Biochemist: The target is NuoE, a subunit of NADH-quinone oxidoreductase from the Bacteroidota/Chlorobiota group: MLVYEKNAVSEFISELTDKYGTKRSSLLPILQEIQHRYNYVSDFAQQEVARMLDIHPVEVNGVISFYAFLYDKPRGRNIVRLCKTIICNLAGTKAIADSVRRELGIEFGETTKDGRITLEYANCIGMCDHSPAMLVNDQVFSGLDPETACKILREVK

The starting design is an 87-residue minibinder: GLEAAIARTKREIEAMIRRSERLANFIAEHDPDLEGLARMIKHMLRIARAHSREMEDPEYLRDLRRKLRGFQRFVEGVAAEVAAANQ

Predicted complex (target, then binder):
Amino acid sequence: MLVYEKNAVSEFISELTDKYGTKRSSLLPILQEIQHRYNYVSDFAQQEVARMLDIHPVEVNGVISFYAFLYDKPRGRNIVRLCKTIICNLAGTKAIADSVRRELGIEFGETTKDGRITLEYANCIGMCDHSPAMLVNDQVFSGLDPETACKILREVK
Amino acid sequence: GLEAAIARTKREIEAMIRRSERLANFIAEHDPDLEGLARMIKHMLRIARAHSREMEDPEYLRDLRRKLRGFQRFVEGVAAEVAAANQ
């Protein structure tokens, strides 16, 4: 176990608390910066944030689990998100979801064995007019059918 | 049975959401600097309510309740900080 890696994480979080403060209102900005630097918010980082803000770790994990685009596990090189709302379900998102699971050989919430893709459902906030929609990282693909979605994902590196 | 367990879990989730919404309103009313946070809290709760109403998978609903408990604890903490600052 590398001591300096943990010390570097703790120092970074301490700097973030200097920037954003140590109140609960500081939590989301701090978590977002941790994820930007480290690609996900590790258990160690969650414990350190909880300690520095003097809150329970369950609160930190609760915010991460509830907030879209925060991750408590390592992510694949590419994050593929499929919109799952009532509107998108009516447009046929379920058939796309089934085909994508089959194509990638994984379930939603999982990462392909080669680390290429992490597959997720997206909370569809303000994207209802683009159904069915899929995000590959920050790129939006809309008007999809199962074959087109799988074709896009085969080309993702 | 299973339908009764699902309904019970959904009722618990809705009760937790309503409590957290009341706390978010308290936060916004008593600390103008936290209006943005209160809006974010309410937005996340609105999404959770939609998912709770839409889903019938008991494992999904139990996981949502668990996540909501952690989030509710966070919201309660913010409200307590606001209440203390007003004294």

Where do they meet?

Structural biologist: The binder's second and third helices lie against a largely helical surface, where the target offers hydrophobic Leu27, Val63, Phe66 and Tyr67 alongside charged Arg24 and Glu59. All the structures and binding effects we discuss are computed rather than measured.

Biochemist: What does H43I+K67W do?

Structural biologist: Binder His43, in helix 2, has no steady contact, while Lys67, in helix 3, touches target Ser65 and Phe66. The pair is predicted to weaken binding greatly. No reliable pose emerges to show which substitution is responsible, and the starting sequence remains the working design.

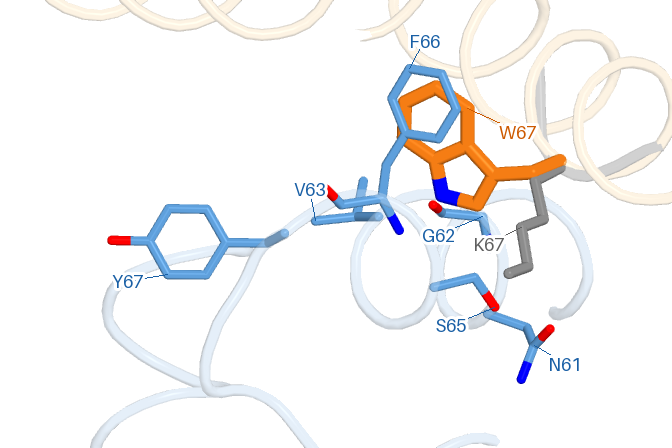
K67W is overlaid on the earlier pose near target Ser65 and Phe66, with the old side chain gray, the new one orange and target residues blue. These views use one predicted model apiece and draw its polar contacts as dashes; the discussion ignores those that don't recur across predictions.

Biochemist: And R73P+F74E+E81Q?

Structural biologist: Along binder helix 3, Arg73 touches target His56 and Glu59; Phe74 lies against target Arg24, Leu27, Glu59 and Val63; and Glu81 forms a salt bridge with target Arg24. This trial comes out far behind in the prediction, without a dependable pose. Proline could disrupt the helix, glutamate puts charge on a partly hydrophobic patch, and glutamine cannot form the salt bridge, so any might contribute.

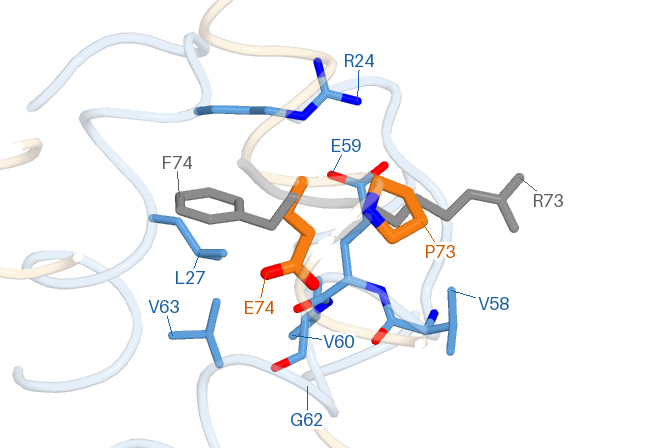
F74E and R73P are overlaid on the earlier pose near target Arg24, Leu27 and Glu59.

Biochemist: What about I47K+K67R?

Structural biologist: Binder Ile47, in helix 2, touches target Asn123, and Lys67 meets target Ser65 and Phe66. The modelled interaction gets much stronger, making this the working design. The pose shifts: Lys47 reaches target Tyr71, and Arg67 rests on target Phe66 and Phe69. Binder Leu34, Leu37 and Met40 gain target Ser25, Leu28 and Pro29 respectively, though some other contacts go. Arginine's flat guanidinium group may suit the aromatic rings, but neither substitution is tested alone.

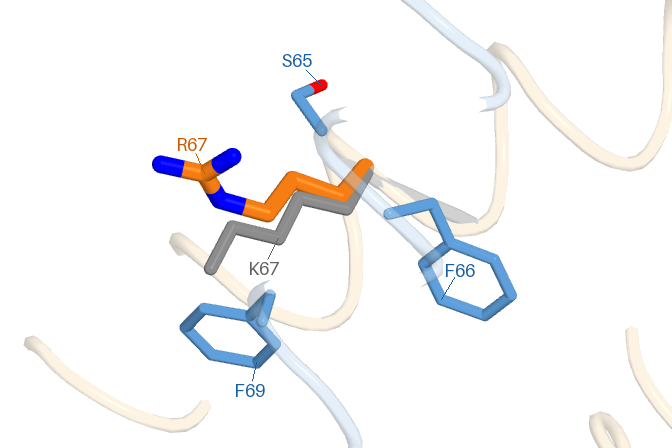
K67R appears beside target Ser65, Phe66 and Phe69, with the old binder overlaid on the new pose.

Biochemist: How does A50R fare?

Structural biologist: Binder Ala50, in helix 2, has no consistent target partner. The substitution is predicted to strengthen binding and is carried forward. Arg50 finds no steady partner either, although binder Phe71 regains target Val63. The contacts offer no direct explanation.

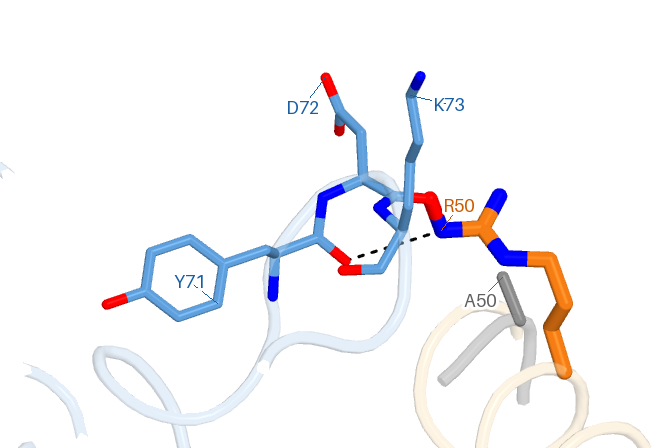
A50R is shown with target Tyr71, Asp72 and Lys73.

Biochemist: What happens with Y60W+F74I?

Structural biologist: In binder helix 3, Tyr60 touches target Phe69, and Phe74 now covers target Arg24, Leu27, Leu28 and Val63. The combination is predicted to be very damaging. Trp60 keeps Phe69 and hydrogen-bonds to the backbone of target Arg75, but Ile74 reaches only target Glu59 and Val63. Losing the broad ring at 74 is a plausible cause, though Trp60 may share the blame.

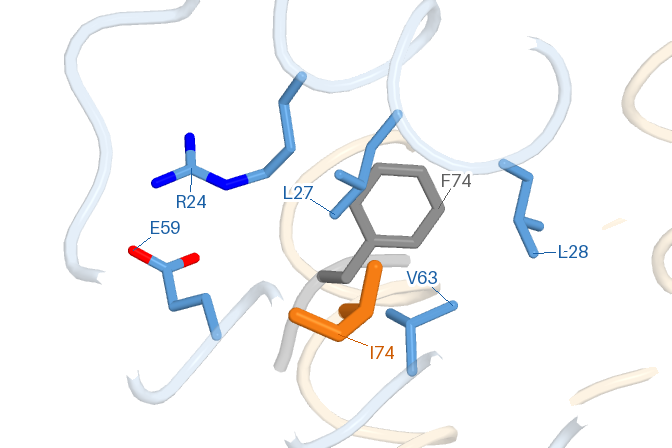
F74I is shown among target Arg24, Leu27, Leu28, Glu59 and Val63.

Biochemist: And M40F?

Structural biologist: Binder Met40, in helix 2, nestles against target Leu28, Pro29 and Gln32. The modelled interaction gets much weaker. Phe40 touches target Leu28 and Tyr67, while binder Met44 and Phe71 both lose Leu28. A rigid ring probably disturbs packing that flexible methionine allows.

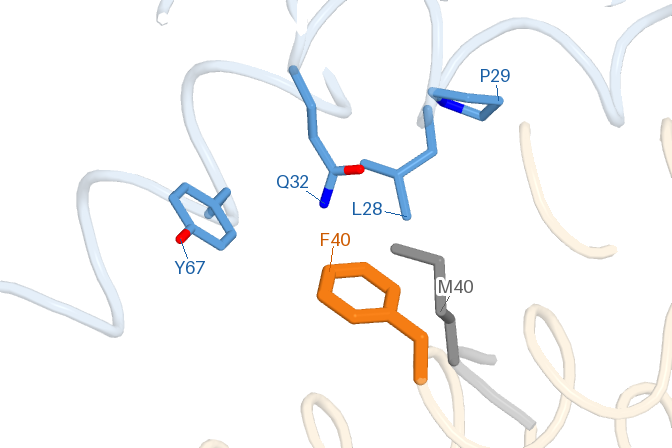
M40F appears with target Leu28, Pro29, Gln32 and Tyr67.

Biochemist: What does M44F+F71V do?

Structural biologist: Binder Met44 and Phe71 converge from helices 2 and 3 on target Leu28 and Phe66, also touching target Tyr67 and Val63 respectively. The prediction puts this variant far behind. It adopts a different pose, where Phe44 touches only target Phe66, and Val71 meets target Gly62 and Phe66. Enlarging one side chain while shrinking the other apparently spoils their shared fit.

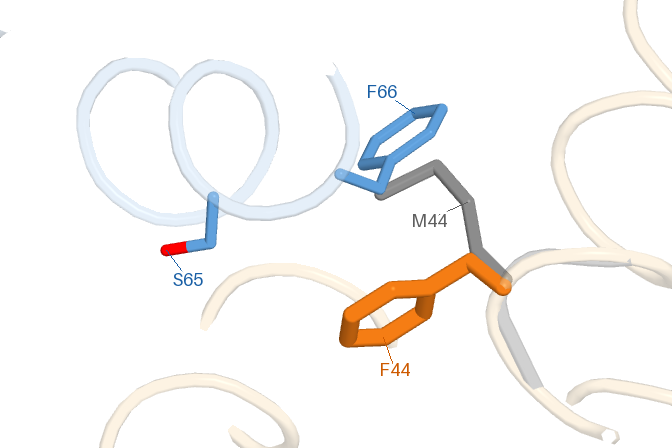
M44F appears near target Ser65 and Phe66, with the old binder overlaid on the new pose.

Biochemist: How about Y60A+L68M?

Structural biologist: Binder Tyr60 and Leu68, both in helix 3, rest on target Phe69 and Phe66 respectively. Binding is predicted to weaken sharply. Met68 retains its partner, but Ala60 loses contact, and binder Phe71 slips off target Val63. The missing ring at 60 is the likelier cause, though this trial does not isolate it.

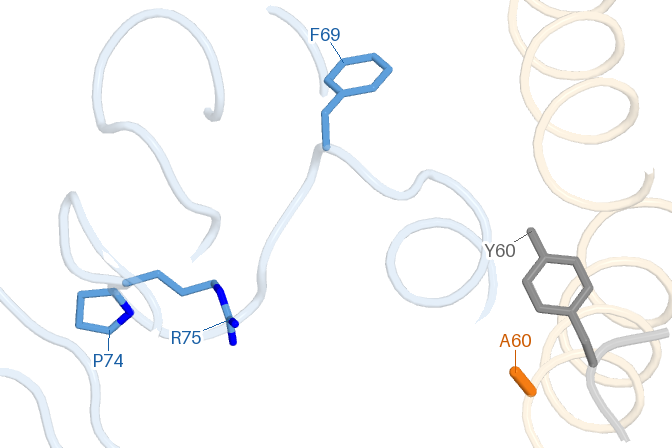
Y60A is shown with target Phe69, Pro74 and Arg75.

Biochemist: And M44I?

Structural biologist: Binder Met44 touches target Leu28, Phe66 and Tyr67. Isoleucine is predicted to be tolerated, with essentially no change, so the working design keeps methionine. Ile44 has the same partners, suggesting that another aliphatic side chain of similar size can fill this space.

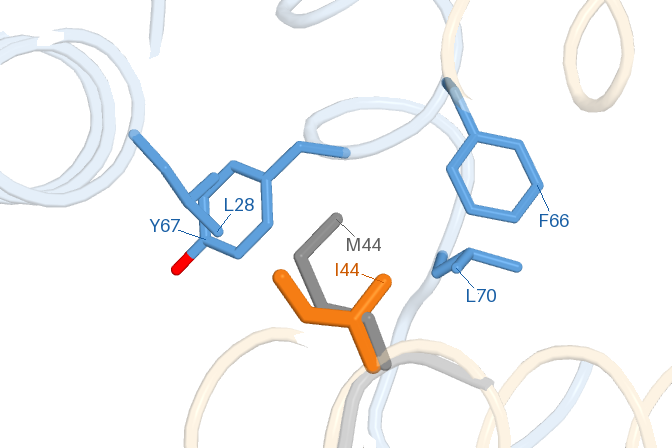
M44I appears among target Leu28, Phe66, Tyr67 and Leu70.

Biochemist: What about Y60F?

Structural biologist: Binder Tyr60 leans on target Phe69. The variant comes out about level in the prediction, and tyrosine stays. Phe60 preserves the contact, and binder His51 picks up target Tyr71. The hydroxyl therefore seems dispensable.

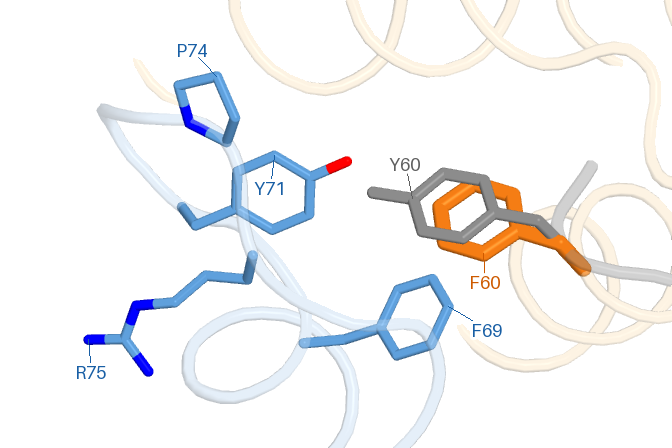
Y60F is shown beside target Phe69, Tyr71, Pro74 and Arg75.

Biochemist: How does A48L+D63F+L64Y fare?

Structural biologist: Binder Ala48, in helix 2, touches target Phe66. In helix 3, Leu64 contacts target Phe69, which Asp63 only grazes. The modelled interaction becomes far weaker. The pose shifts, with Leu48 and Tyr64 on target Phe66 and Phe63 lacking a steady partner. Despite new contacts elsewhere, binder Leu34, Leu37 and Met40 lose target Ser25, Leu28 and Pro29. Extra bulk around Phe66 may lever the binder out of position.

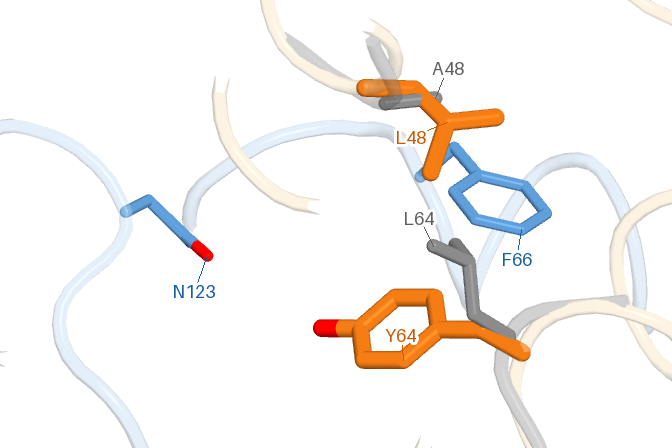
L64Y and A48L appear near target Phe66 and Asn123, with the old binder overlaid on the new pose.

Biochemist: What happens with M55G+F74W+E81L?

Structural biologist: Binder Met55, in a loop, has no steady contact; Phe74 covers the patch around target Leu27, and Glu81 pairs with target Arg24. The set is predicted to be severely damaging and yields no trustworthy pose. Leucine cannot form the salt bridge, glycine may loosen the loop, and tryptophan needs more room, but their effects cannot be separated here.

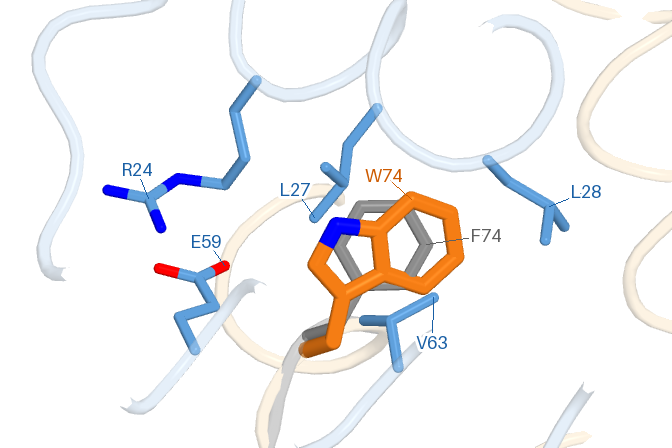
F74W is overlaid on the earlier pose near target Arg24, Leu27, Leu28 and Val63.

Biochemist: And A38R+F74W+E81D?

Structural biologist: Binder Ala38, in helix 2, lacks a steady partner, while Phe74 and Glu81 sit as just described. This trial comes out ahead in the prediction and becomes the working design. Trp74 keeps phenylalanine's partners, adds target Ser25 and Glu59, and hydrogen-bonds to the backbone of target Arg24. Asp81 preserves the salt bridge, and Arg38 makes no steady contact. The larger indole and its NH plausibly help, although credit belongs to the set. The previous trial's loss thus probably involves tryptophan's companions.

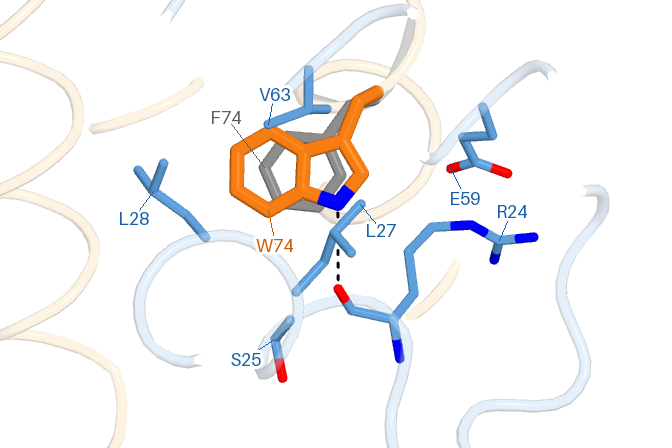
F74W is shown among target Arg24, Ser25, Leu27, Leu28, Glu59 and Val63.

Biochemist: What does M40Y+R50N+F71V do?

Structural biologist: Binder Met40 touches target Leu28, Pro29 and Gln32; Arg50 now hydrogen-bonds to the backbone of target Asp72; and Phe71 spans target Leu28, Val63 and Phe66. Together the substitutions are predicted to weaken binding. In a shifted pose, Tyr40 meets target Leu28 and Tyr67, Asn50 loses contact, and Val71 touches target Gly62 and Phe66. This echoes earlier losses with a ring at 40 or valine at 71, without singling out a cause.

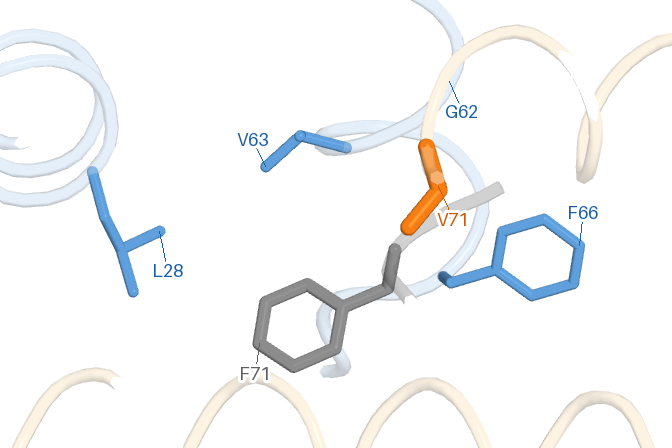
F71V appears with target Leu28, Gly62, Val63 and Phe66.

Biochemist: How about H51V+R67Y+W74E?

Structural biologist: Binder His51, in helix 2, and Arg67 and Trp74, in helix 3, hydrogen-bond to the target backbone at Tyr71, Ser65 and Arg24 respectively, besides packing nearby. Predicted binding gets far weaker, and no reliable pose remains. Losing those bonds and putting charge in the indole's place could both contribute.

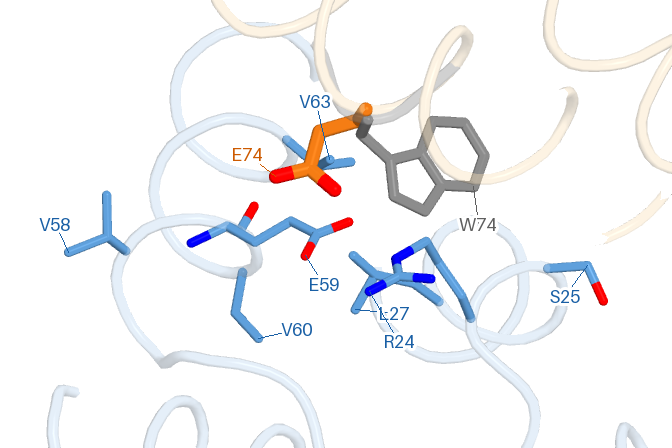
W74E is overlaid on the earlier pose near target Arg24, Leu27, Glu59 and Val63.

Biochemist: And R50D?

Structural biologist: Binder Arg50 lies against target Asp72 and bonds to its backbone. The substitution is predicted to be highly damaging. Asp50 makes no steady contact, and binder Lys47 loses its salt bridge to Asp72. Repulsion between the aspartates is a likely reason, consistent with arginine's earlier advantage over alanine.

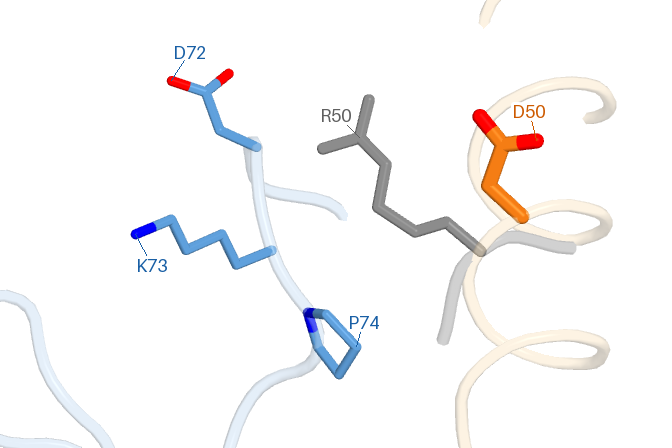
R50D is shown beside target Asp72, Lys73 and Pro74.

Biochemist: Which design is best overall?

Structural biologist: The one carrying A38R+I47K+A50R+K67R+F74W+E81D, which has a confidently modelled interface and comes out far ahead of the start in the prediction: GLEAAIARTKREIEAMIRRSERLANFIAEHDPDLEGLRRMIKHMLRKARRHSREMEDPEYLRDLRRRLRGFQRWVEGVAADVAAANQ

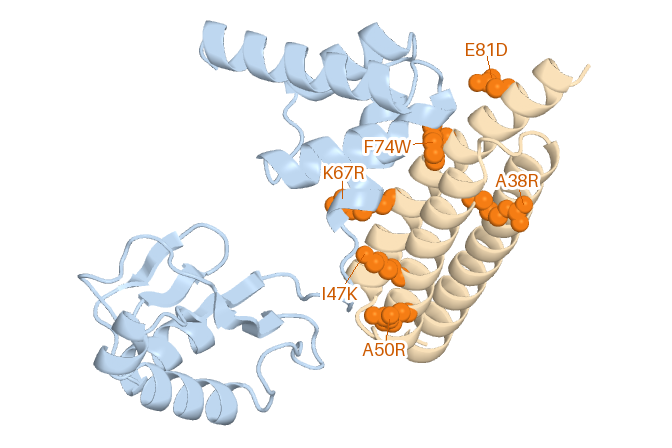
The final complex shows the target in pale blue and the binder in pale orange, with side chains that differ from the start as orange spheres.

Biochemist: So what does this target want from a binder?

Structural biologist: The predictions favor a closely fitted hydrophobic center over target Leu28, Val63 and Phe66. On the binder, that means flexible Met40, methionine or isoleucine at 44, and probably small Ala48 and aromatic Phe71. Target Phe69 suits binder Arg67 and either tyrosine or phenylalanine at 60. Around target Arg24, they favor binder Trp74 and an acidic residue at 81. Near target Asp72, they favor positive binder Lys47 and Arg50, with His51 bonding to the neighboring backbone.

Single substitutions argue most clearly against phenylalanine at binder position 40 and aspartate at 50. Combined ones suggest also avoiding a ring at 44, extra bulk at 48 and 64, small replacements at 60 and 71, proline in helix 3, isoleucine or glutamate at 74, and loss of the charge at 81.